Target, a YD repeat-containing protein from Paraburkholderia: MNVSNIPPAPNTYANGQKQVQFNPSGAGGQAGQYIYYDEDGKKILSQNKSANGHVGFELDYRKDGTIFSSTITGADNVDKTMIYGSK

Starting design, a 91-residue minibinder: MKLRLVQAFIHVLPDGTIALFLVAEDENGDLYGEGQNVKASEEEAARIADEIERRAKEGGPEEAERLIAELPPNFSDEFKAFIRAIFAAPQ

The two are predicted to dock like this:
């Protein structure tokens, strides 16, 4: 199946909440941080993307807003993930 | 919300961009995190991380605003709010 023409995701849910926030790195282009939110305005995911779209650093959040994991792509292109405990 | 800074990290991504990552805990020990792209050299990003750790020990809202005013202009409102939460109580 060819999916090359998938429309861009909306930036806002129907209830008015922001779906994604883009924070440019200052290097131009699409390089930067992409923060994704659920319909209640809570962060689900934050990704730091390079200019070619590869995610080099990712934060995943629990529904209660605490951090679940962080993932780093190393120089060898291998991901390393730290899992954070909940108390 | 009041947060106690656990650690500030920098990460150099494969394309050379720099991410600054803060981990902090609340009064219950639950962990929160916030990341920021940094338009700076690796050395300057490390200095920013060290300054956040050092100045958070005394903290206070006036010191938070002074530190925030010193940050590069591309820092997000979310990251700044996280710094304010860390500085709201002595570490």
């Amino acid at each position: 199946m060819n999916v090359s023409n998938i429309p861009p995701a909306p930036n806002t849910y129907a209830n008015g909440q922001k779906q994604v926030q883009f924070n440019p790195s200052g290097a131009g282009g699409q390089a930067g941080q992409y923060i994704y939110y659920d319909e209640d305005g809570k962060k689900i995911l934050s990704q730091n993307k390079s200019a070619n779209g590869h995610v080099g650093f990712e934060l995943d959040y629990r529904k209660d807003g605490t951090i679940f994991s962080s993932t780093i792509t190393g120089a060898d292109n291998v991901d390393k993930t730290m899992i954070y405990g909940s108390k | 919300m009041k947060l106690r800074l656990v650690q500030a990290f920098i990460h150099v991504l494969p394309d050379g961009t720099i991410a600054l990552f803060l981990v902090a805990e609340d009064e219950n020990g639950d962990l929160y995190g916030e990341g920021q792209n940094v338009k700076a050299s690796e050395e300057e990003a490390a200095r920013i991380a060290d300054e956040i750790e050092r100045r958070a020990k005394e903290g206070g809202p006036e010191e938070a605003e002074r530190l925030i005013a010193e940050l590069p202009p591309n820092f997000s409102d979310e990251f700044k709010a996280f710094i304010r939460a860390i500085f709201a109580a002595p570490q």

The site is mostly β-strand, bordered by loops. The binder's first two strands lay H11, L13, A19 and F21 over a largely hydrophobic patch around target F57, L59, I67 and I72. Its third strand makes backbone hydrogen bonds to target I67, Y61 and Q33 and a salt bridge to K43, then runs toward the target's S25 loop.

All structures and binding outcomes here are computed, and none has been measured. Each candidate is built on the best design so far, called the reference, and compared with it.

Predicted binding with F21Y worsens. Binder F21, on the second strand, rests against target F57, L59, I67 and S70. Tyrosine adds only a hydroxyl, yet the candidate cannot be placed reliably on the target. The tip of the rigid ring may have no room for that group. F21 stays.

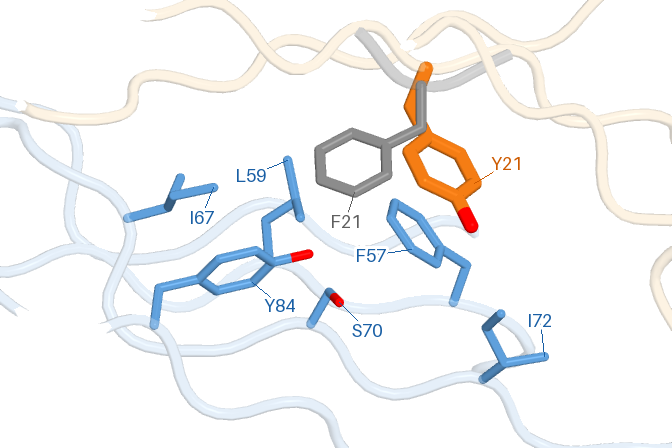
F21Y, with the old side chain in gray, the new one in orange, and target residues including F57, L59, I67 and S70 in blue. Throughout, dashed lines are the polar contacts of just the one model drawn; the text goes by what most predictions agree on, which may be fewer bonds.

For the E34R candidate, the computed result is a loss of binding relative to the reference. Binder E34, on the third strand, forms the salt bridge with target K43. Arginine would put a positive charge beside that lysine, a plausible reason why no dependable binding mode emerges. E34 is kept.

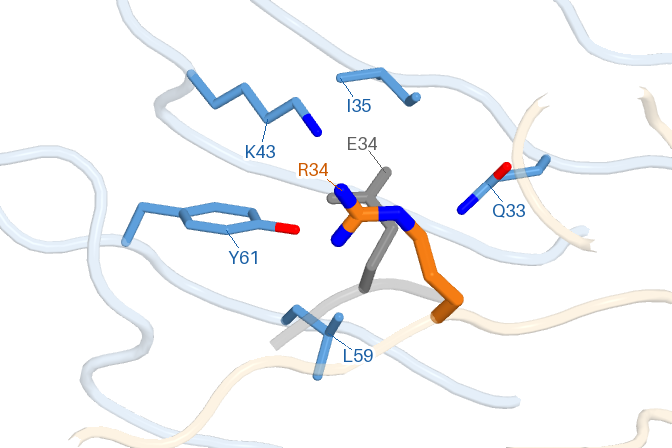
E34R on the binder, with target K43, Q33 and Y61.

After L31Y, the binder is predicted to gain affinity over the reference. Binder L31, also on the third strand, pairs its backbone with target I67 and leans on Y84. Tyrosine keeps both interactions and also packs against I67, so its broader face probably covers this patch better. Elsewhere, binder V23 reaches target I67 and binder H11 hydrogen bonds to the backbone of target T73. L31Y is carried forward.

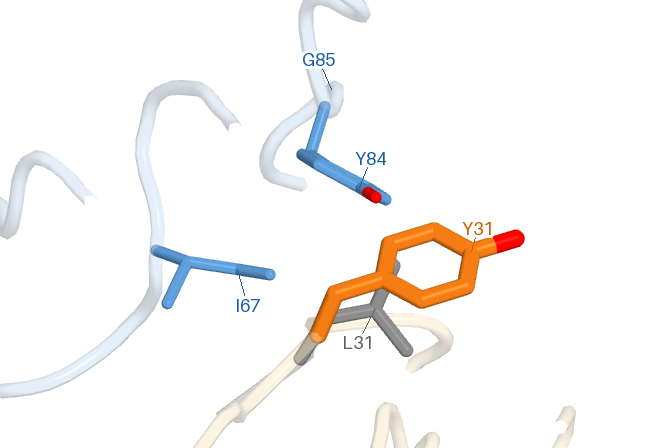
L31Y beside target I67, Y84 and G85.

With E34Q, the binder is expected to hold the target far less avidly. Glutamine has nearly the shape of glutamate but lacks the charge needed for the salt bridge to target K43, and no convincing complex is found. Such a conservative substitution points to the charge itself as what matters. The reference stands.

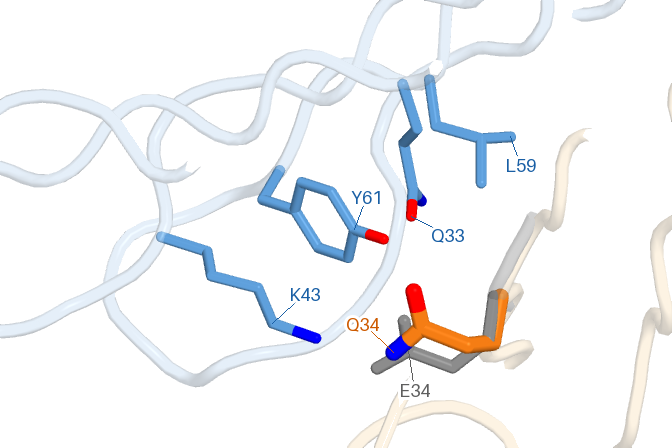
E34Q laid onto the reference pose, near target K43, Q33 and Y61.

Here's the takeaway for Y31W: modelled binding deteriorates sharply. Binder Y31 lies against target I67 and Y84, whereas the tryptophan candidate has no trustworthy placement. The larger indole may not fit without disturbing the backbone pairing with I67. Tyrosine remains in the reference.

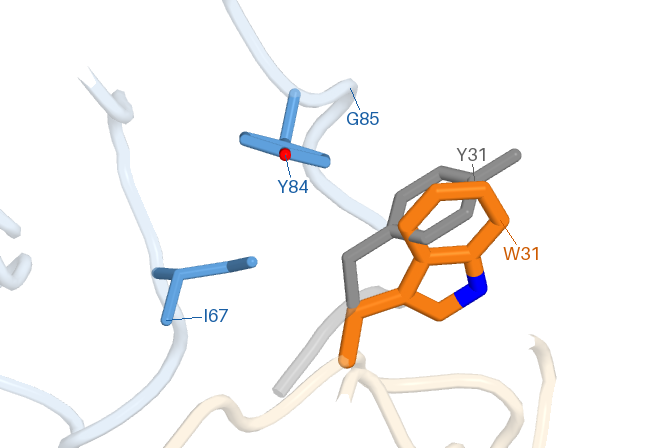
Y31W with target I67, Y84 and G85.

Predicted binding with E34W worsens greatly. The acid that pairs with target K43 gives way to a bulky neutral ring, and the bound arrangement becomes uncertain. Arginine, glutamine and tryptophan differ widely, but all remove the negative charge, which is the simplest explanation for their losses. The substitution is dropped.

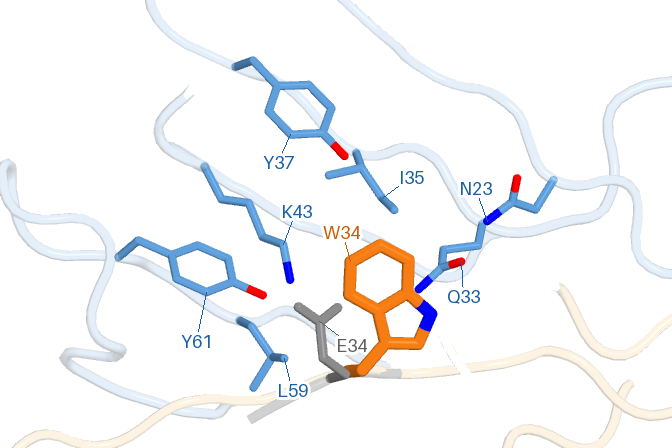
E34W among target Q33, I35, K43 and Y61.

For the N37A candidate, the computed result is a large gain in binding over the reference. Binder N37, toward the end of the third strand, touches target S25 and G32 and hydrogen bonds to N48. Alanine keeps the packing and gives up that bond, while the backbone of binder Q36 now bonds to N48. A smaller side chain may let the strand itself settle closer. The gain comes even though binder L13 loses contact with target S50, and binder D15 loses a hydrogen bond to the backbone of target A51. N37A joins L31Y in the reference.

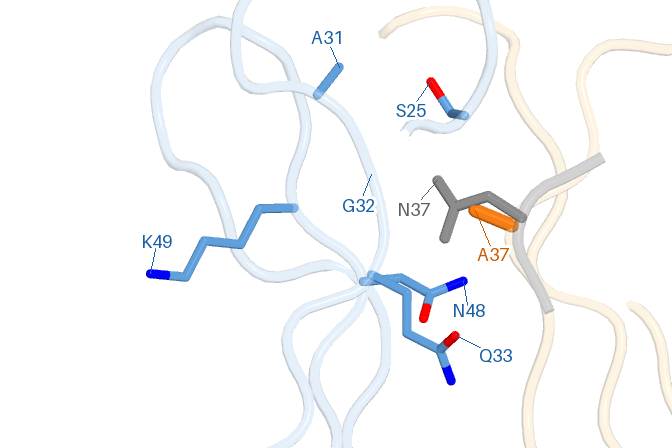
N37A near target S25, G32 and N48.

After N28G, the binder shows about the same predicted affinity as the reference. Binder position 28 is in a loop and only grazes target K87, as either asparagine or glycine, so there seems to be little at stake. The substitution is not adopted.

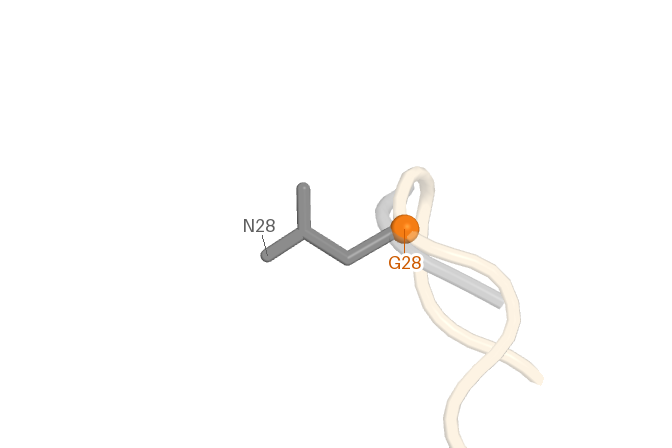
N28G on the binder, with no target residue near enough to draw.

With A37Y, the binder is expected to bind much less tightly. The new tyrosine still touches target S25 but no longer G32. The backbone bond from binder Q36 to target N48 disappears, as does the packing of binder K39 against target G26, and a new contact between binder F21 and target S70 does not compensate. This supports the idea that bulk here holds the strand away from the target. A37 stays.

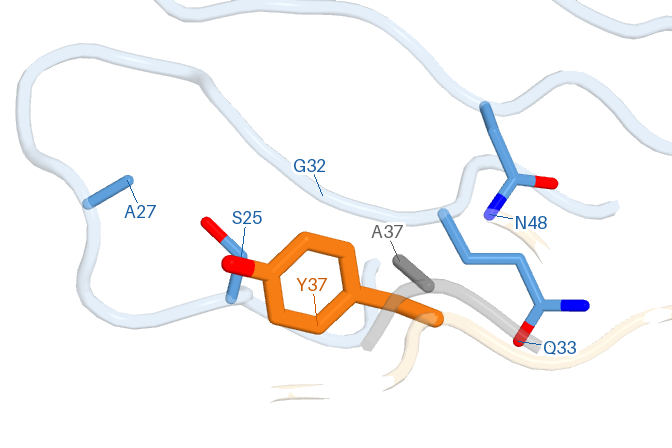
A37Y on the binder, with target S25, G32 and N48.

The takeaway for G29S is that modelled binding falls steeply. Binder G29, at the start of the third strand, only brushes target G85 and K87. With serine the binder docks differently, leaving this residue in faint contact with target S50. Such light contacts do not explain the loss, though glycine may allow a backbone shape that serine disfavors. G29 is retained.

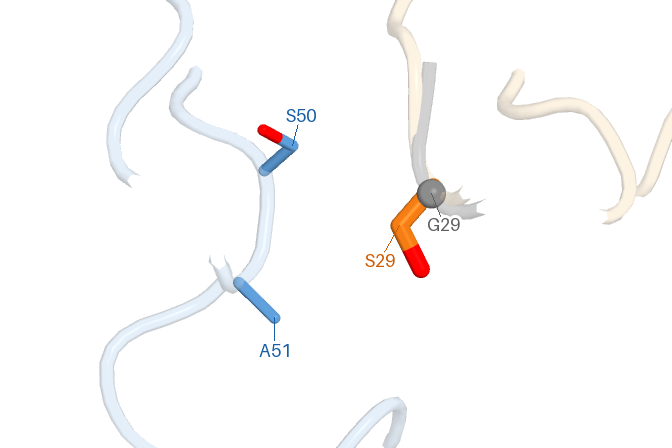
G29S with the old binder laid onto the new pose, near target S50 and A51.

Predicted binding with H11K becomes far worse. In the reference, binder H11 on the first strand sits against target I72 and hydrogen bonds to the backbones of G56 and T73. The lysine candidate yields no reliable complex. A flexible, charged chain probably cannot replace a compact ring that both packs and makes directional bonds. H11 stays.

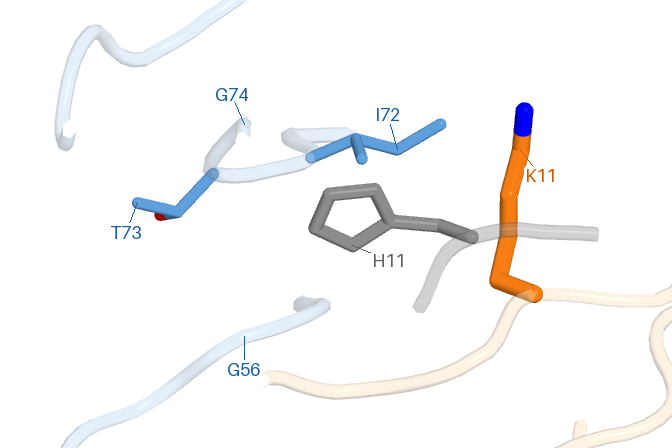
H11K beside target G56, I72 and T73.

For the E78Y candidate, the computed result is a large loss of binding. Binder E78, on the third helix, hydrogen bonds to target N23 and lies against I35 in the reference. With tyrosine the binder's position is unresolved, so it is unclear whether the lost carboxylate or the added bulk is responsible. The reference is unchanged.

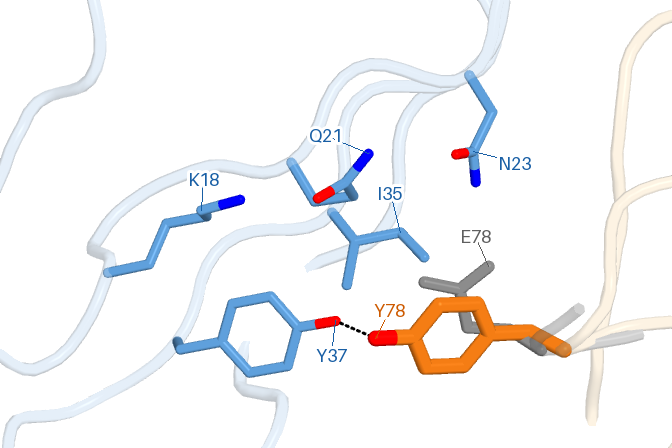
E78Y with target N23, I35 and Y37.

After A19Q+D30P, the binder is predicted to have far lower affinity than the reference. Binder A19, on the second strand, faces target F57, while binder D30, on the third, contacts target T66 and hydrogen bonds to the backbone of K87. No credible docking survives the pair. Glutamine could crowd F57, and proline could distort the strand next to its pairing with target I67, but neither effect is isolated. Both substitutions are discarded.

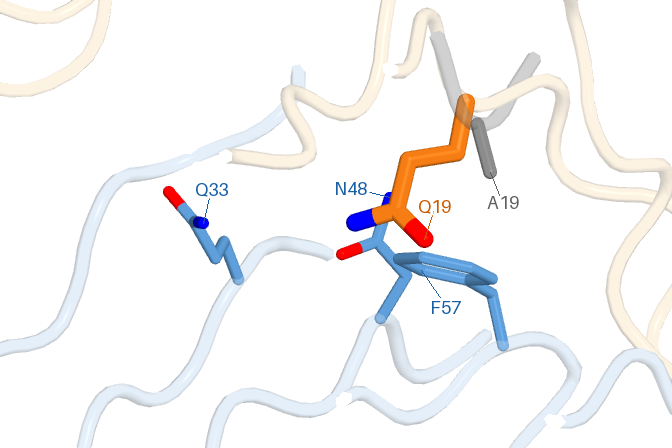
A19Q laid onto the reference pose, with target Q33, N48 and F57.

With V23T, the binder is expected to bind far more weakly. Binder V23, on the second strand, nestles against target I67 and Y84. Threonine is similar in shape but swaps a methyl for a hydroxyl, and the candidate has no well-defined binding mode. The cost of burying that hydroxyl without a partner is a likely cause. V23 is kept.

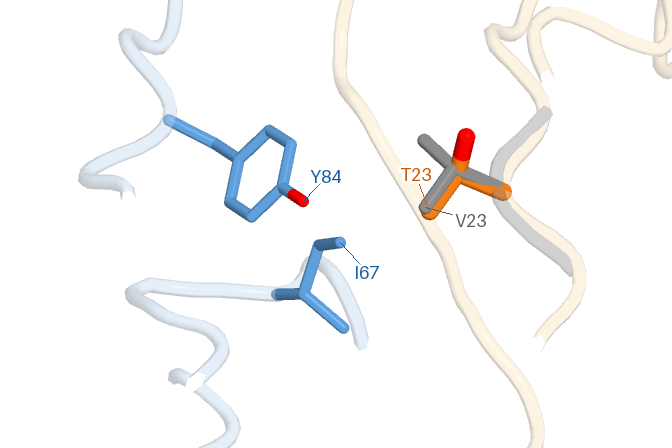
V23T laid onto the reference pose, beside target I67 and Y84.

Here's the takeaway for L13K+V38N: modelled binding deteriorates severely. Binder L13, on the first strand, covers target N48 and G56, while binder V38, on the third, hardly reaches target S25. The candidate cannot be positioned with any certainty. A charge in place of the packed leucine is the obvious suspect, but losing a strand-favoring valine could matter too. Neither substitution is kept.

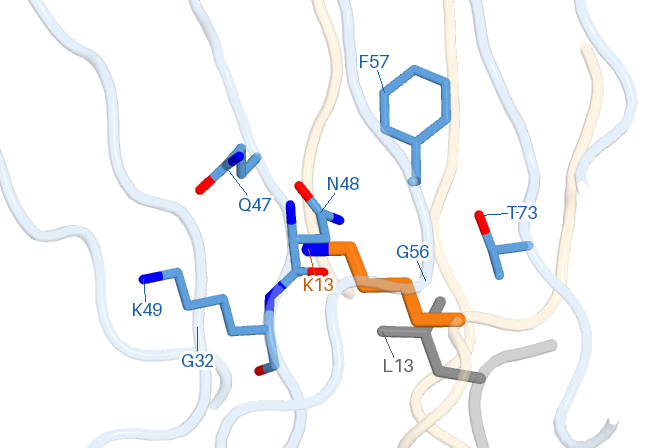
L13K laid onto the reference pose, near target N48, G56 and F57.

Predicted binding with F21L+Y31L improves. Binder F21 contacts target F57 and I72 in the reference, and leucine contacts F57 and L59. Binder position 31, back to its original leucine, keeps the backbone bond to target I67 and the contact with Y84 but stops packing against I67. Binder F9, L13 and P14 pick up target M82, F57 and T73, respectively. In exchange, binder L13 leaves target N48, binder V23 leaves target I67, and binder D30 loses its bond to target K87.

Since tyrosine was favored over leucine at position 31 earlier, F21L may be driving the gain, but it is never tested alone and the two positions may depend on each other. The pair is carried into the new reference.

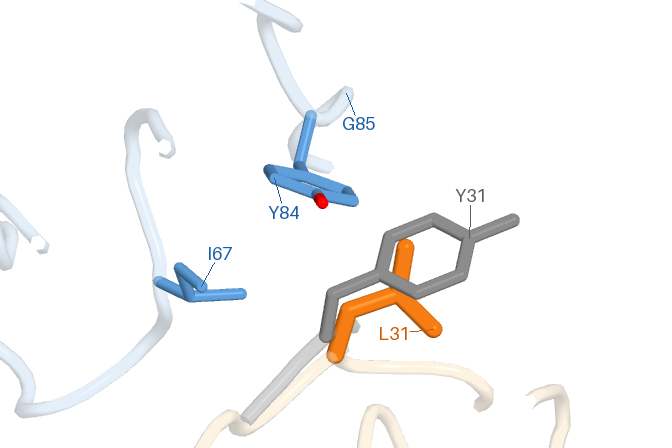
Y31L beside target I67, Y84 and G85.

For the L21E candidate, the computed result is rough parity with the reference. Glutamate keeps leucine's contacts with target F57 and L59 and adds hydrogen bonds to S70 and Y84, which may offset the cost of placing a charge in a hydrophobic patch. Binder H11 gains target F57, and binder P14 shifts from target T73 to G74 and A75, while binder F9 and E78 lose target M82 and I35, respectively. L21 stays.

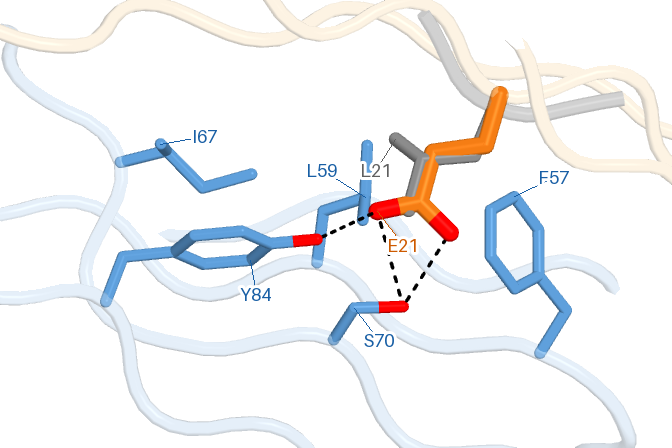
L21E among target F57, L59, S70 and Y84.

The best design overall is the start plus F21L+N37A, with a confidently modelled interface and far better predicted binding than the starting design: MKLRLVQAFIHVLPDGTIALLLVAEDENGDLYGEGQAVKASEEEAARIADEIERRAKEGGPEEAERLIAELPPNFSDEFKAFIRAIFAAPQ

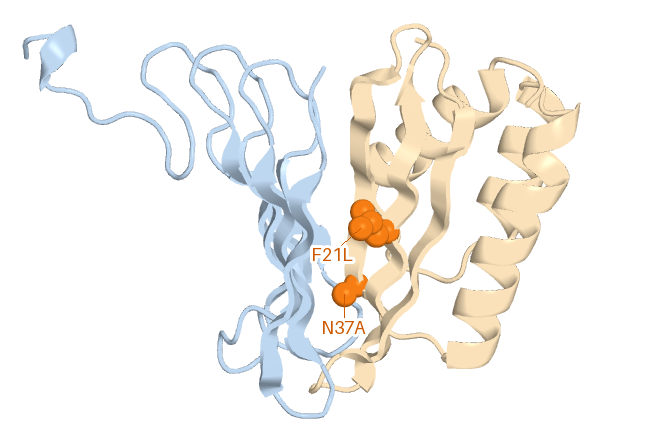
The final complex, with the target in pale blue, the binder in pale orange and the side chains changed by F21L+N37A as orange spheres.

Against this target, the predictions favor a binder strand whose backbone lies close enough to hydrogen bond with target I67, Y61, Q33 and N48. Along that strand they favor glycine at 29, a negative charge at 34 facing target K43, and a small side chain such as alanine at 37. Binder position 31 can meet target Y84 with leucine or tyrosine, the latter preferred when 21 is phenylalanine. Over target F57 and L59, leucine at 21 does well alongside L31, and glutamate does about as well, apparently because it finds hydrogen bond partners. The predictions also favor keeping binder H11 against target I72, a nonpolar V23 against target Y84, and E78 beside target I35.

They disfavor removing the charge at binder position 34, tyrosine at 21, 37 or 78, tryptophan at 31, lysine at 11, threonine at 23 and serine at 29. A19Q+D30P and L13K+V38N are also disfavored, though only as pairs, since their individual effects are unknown.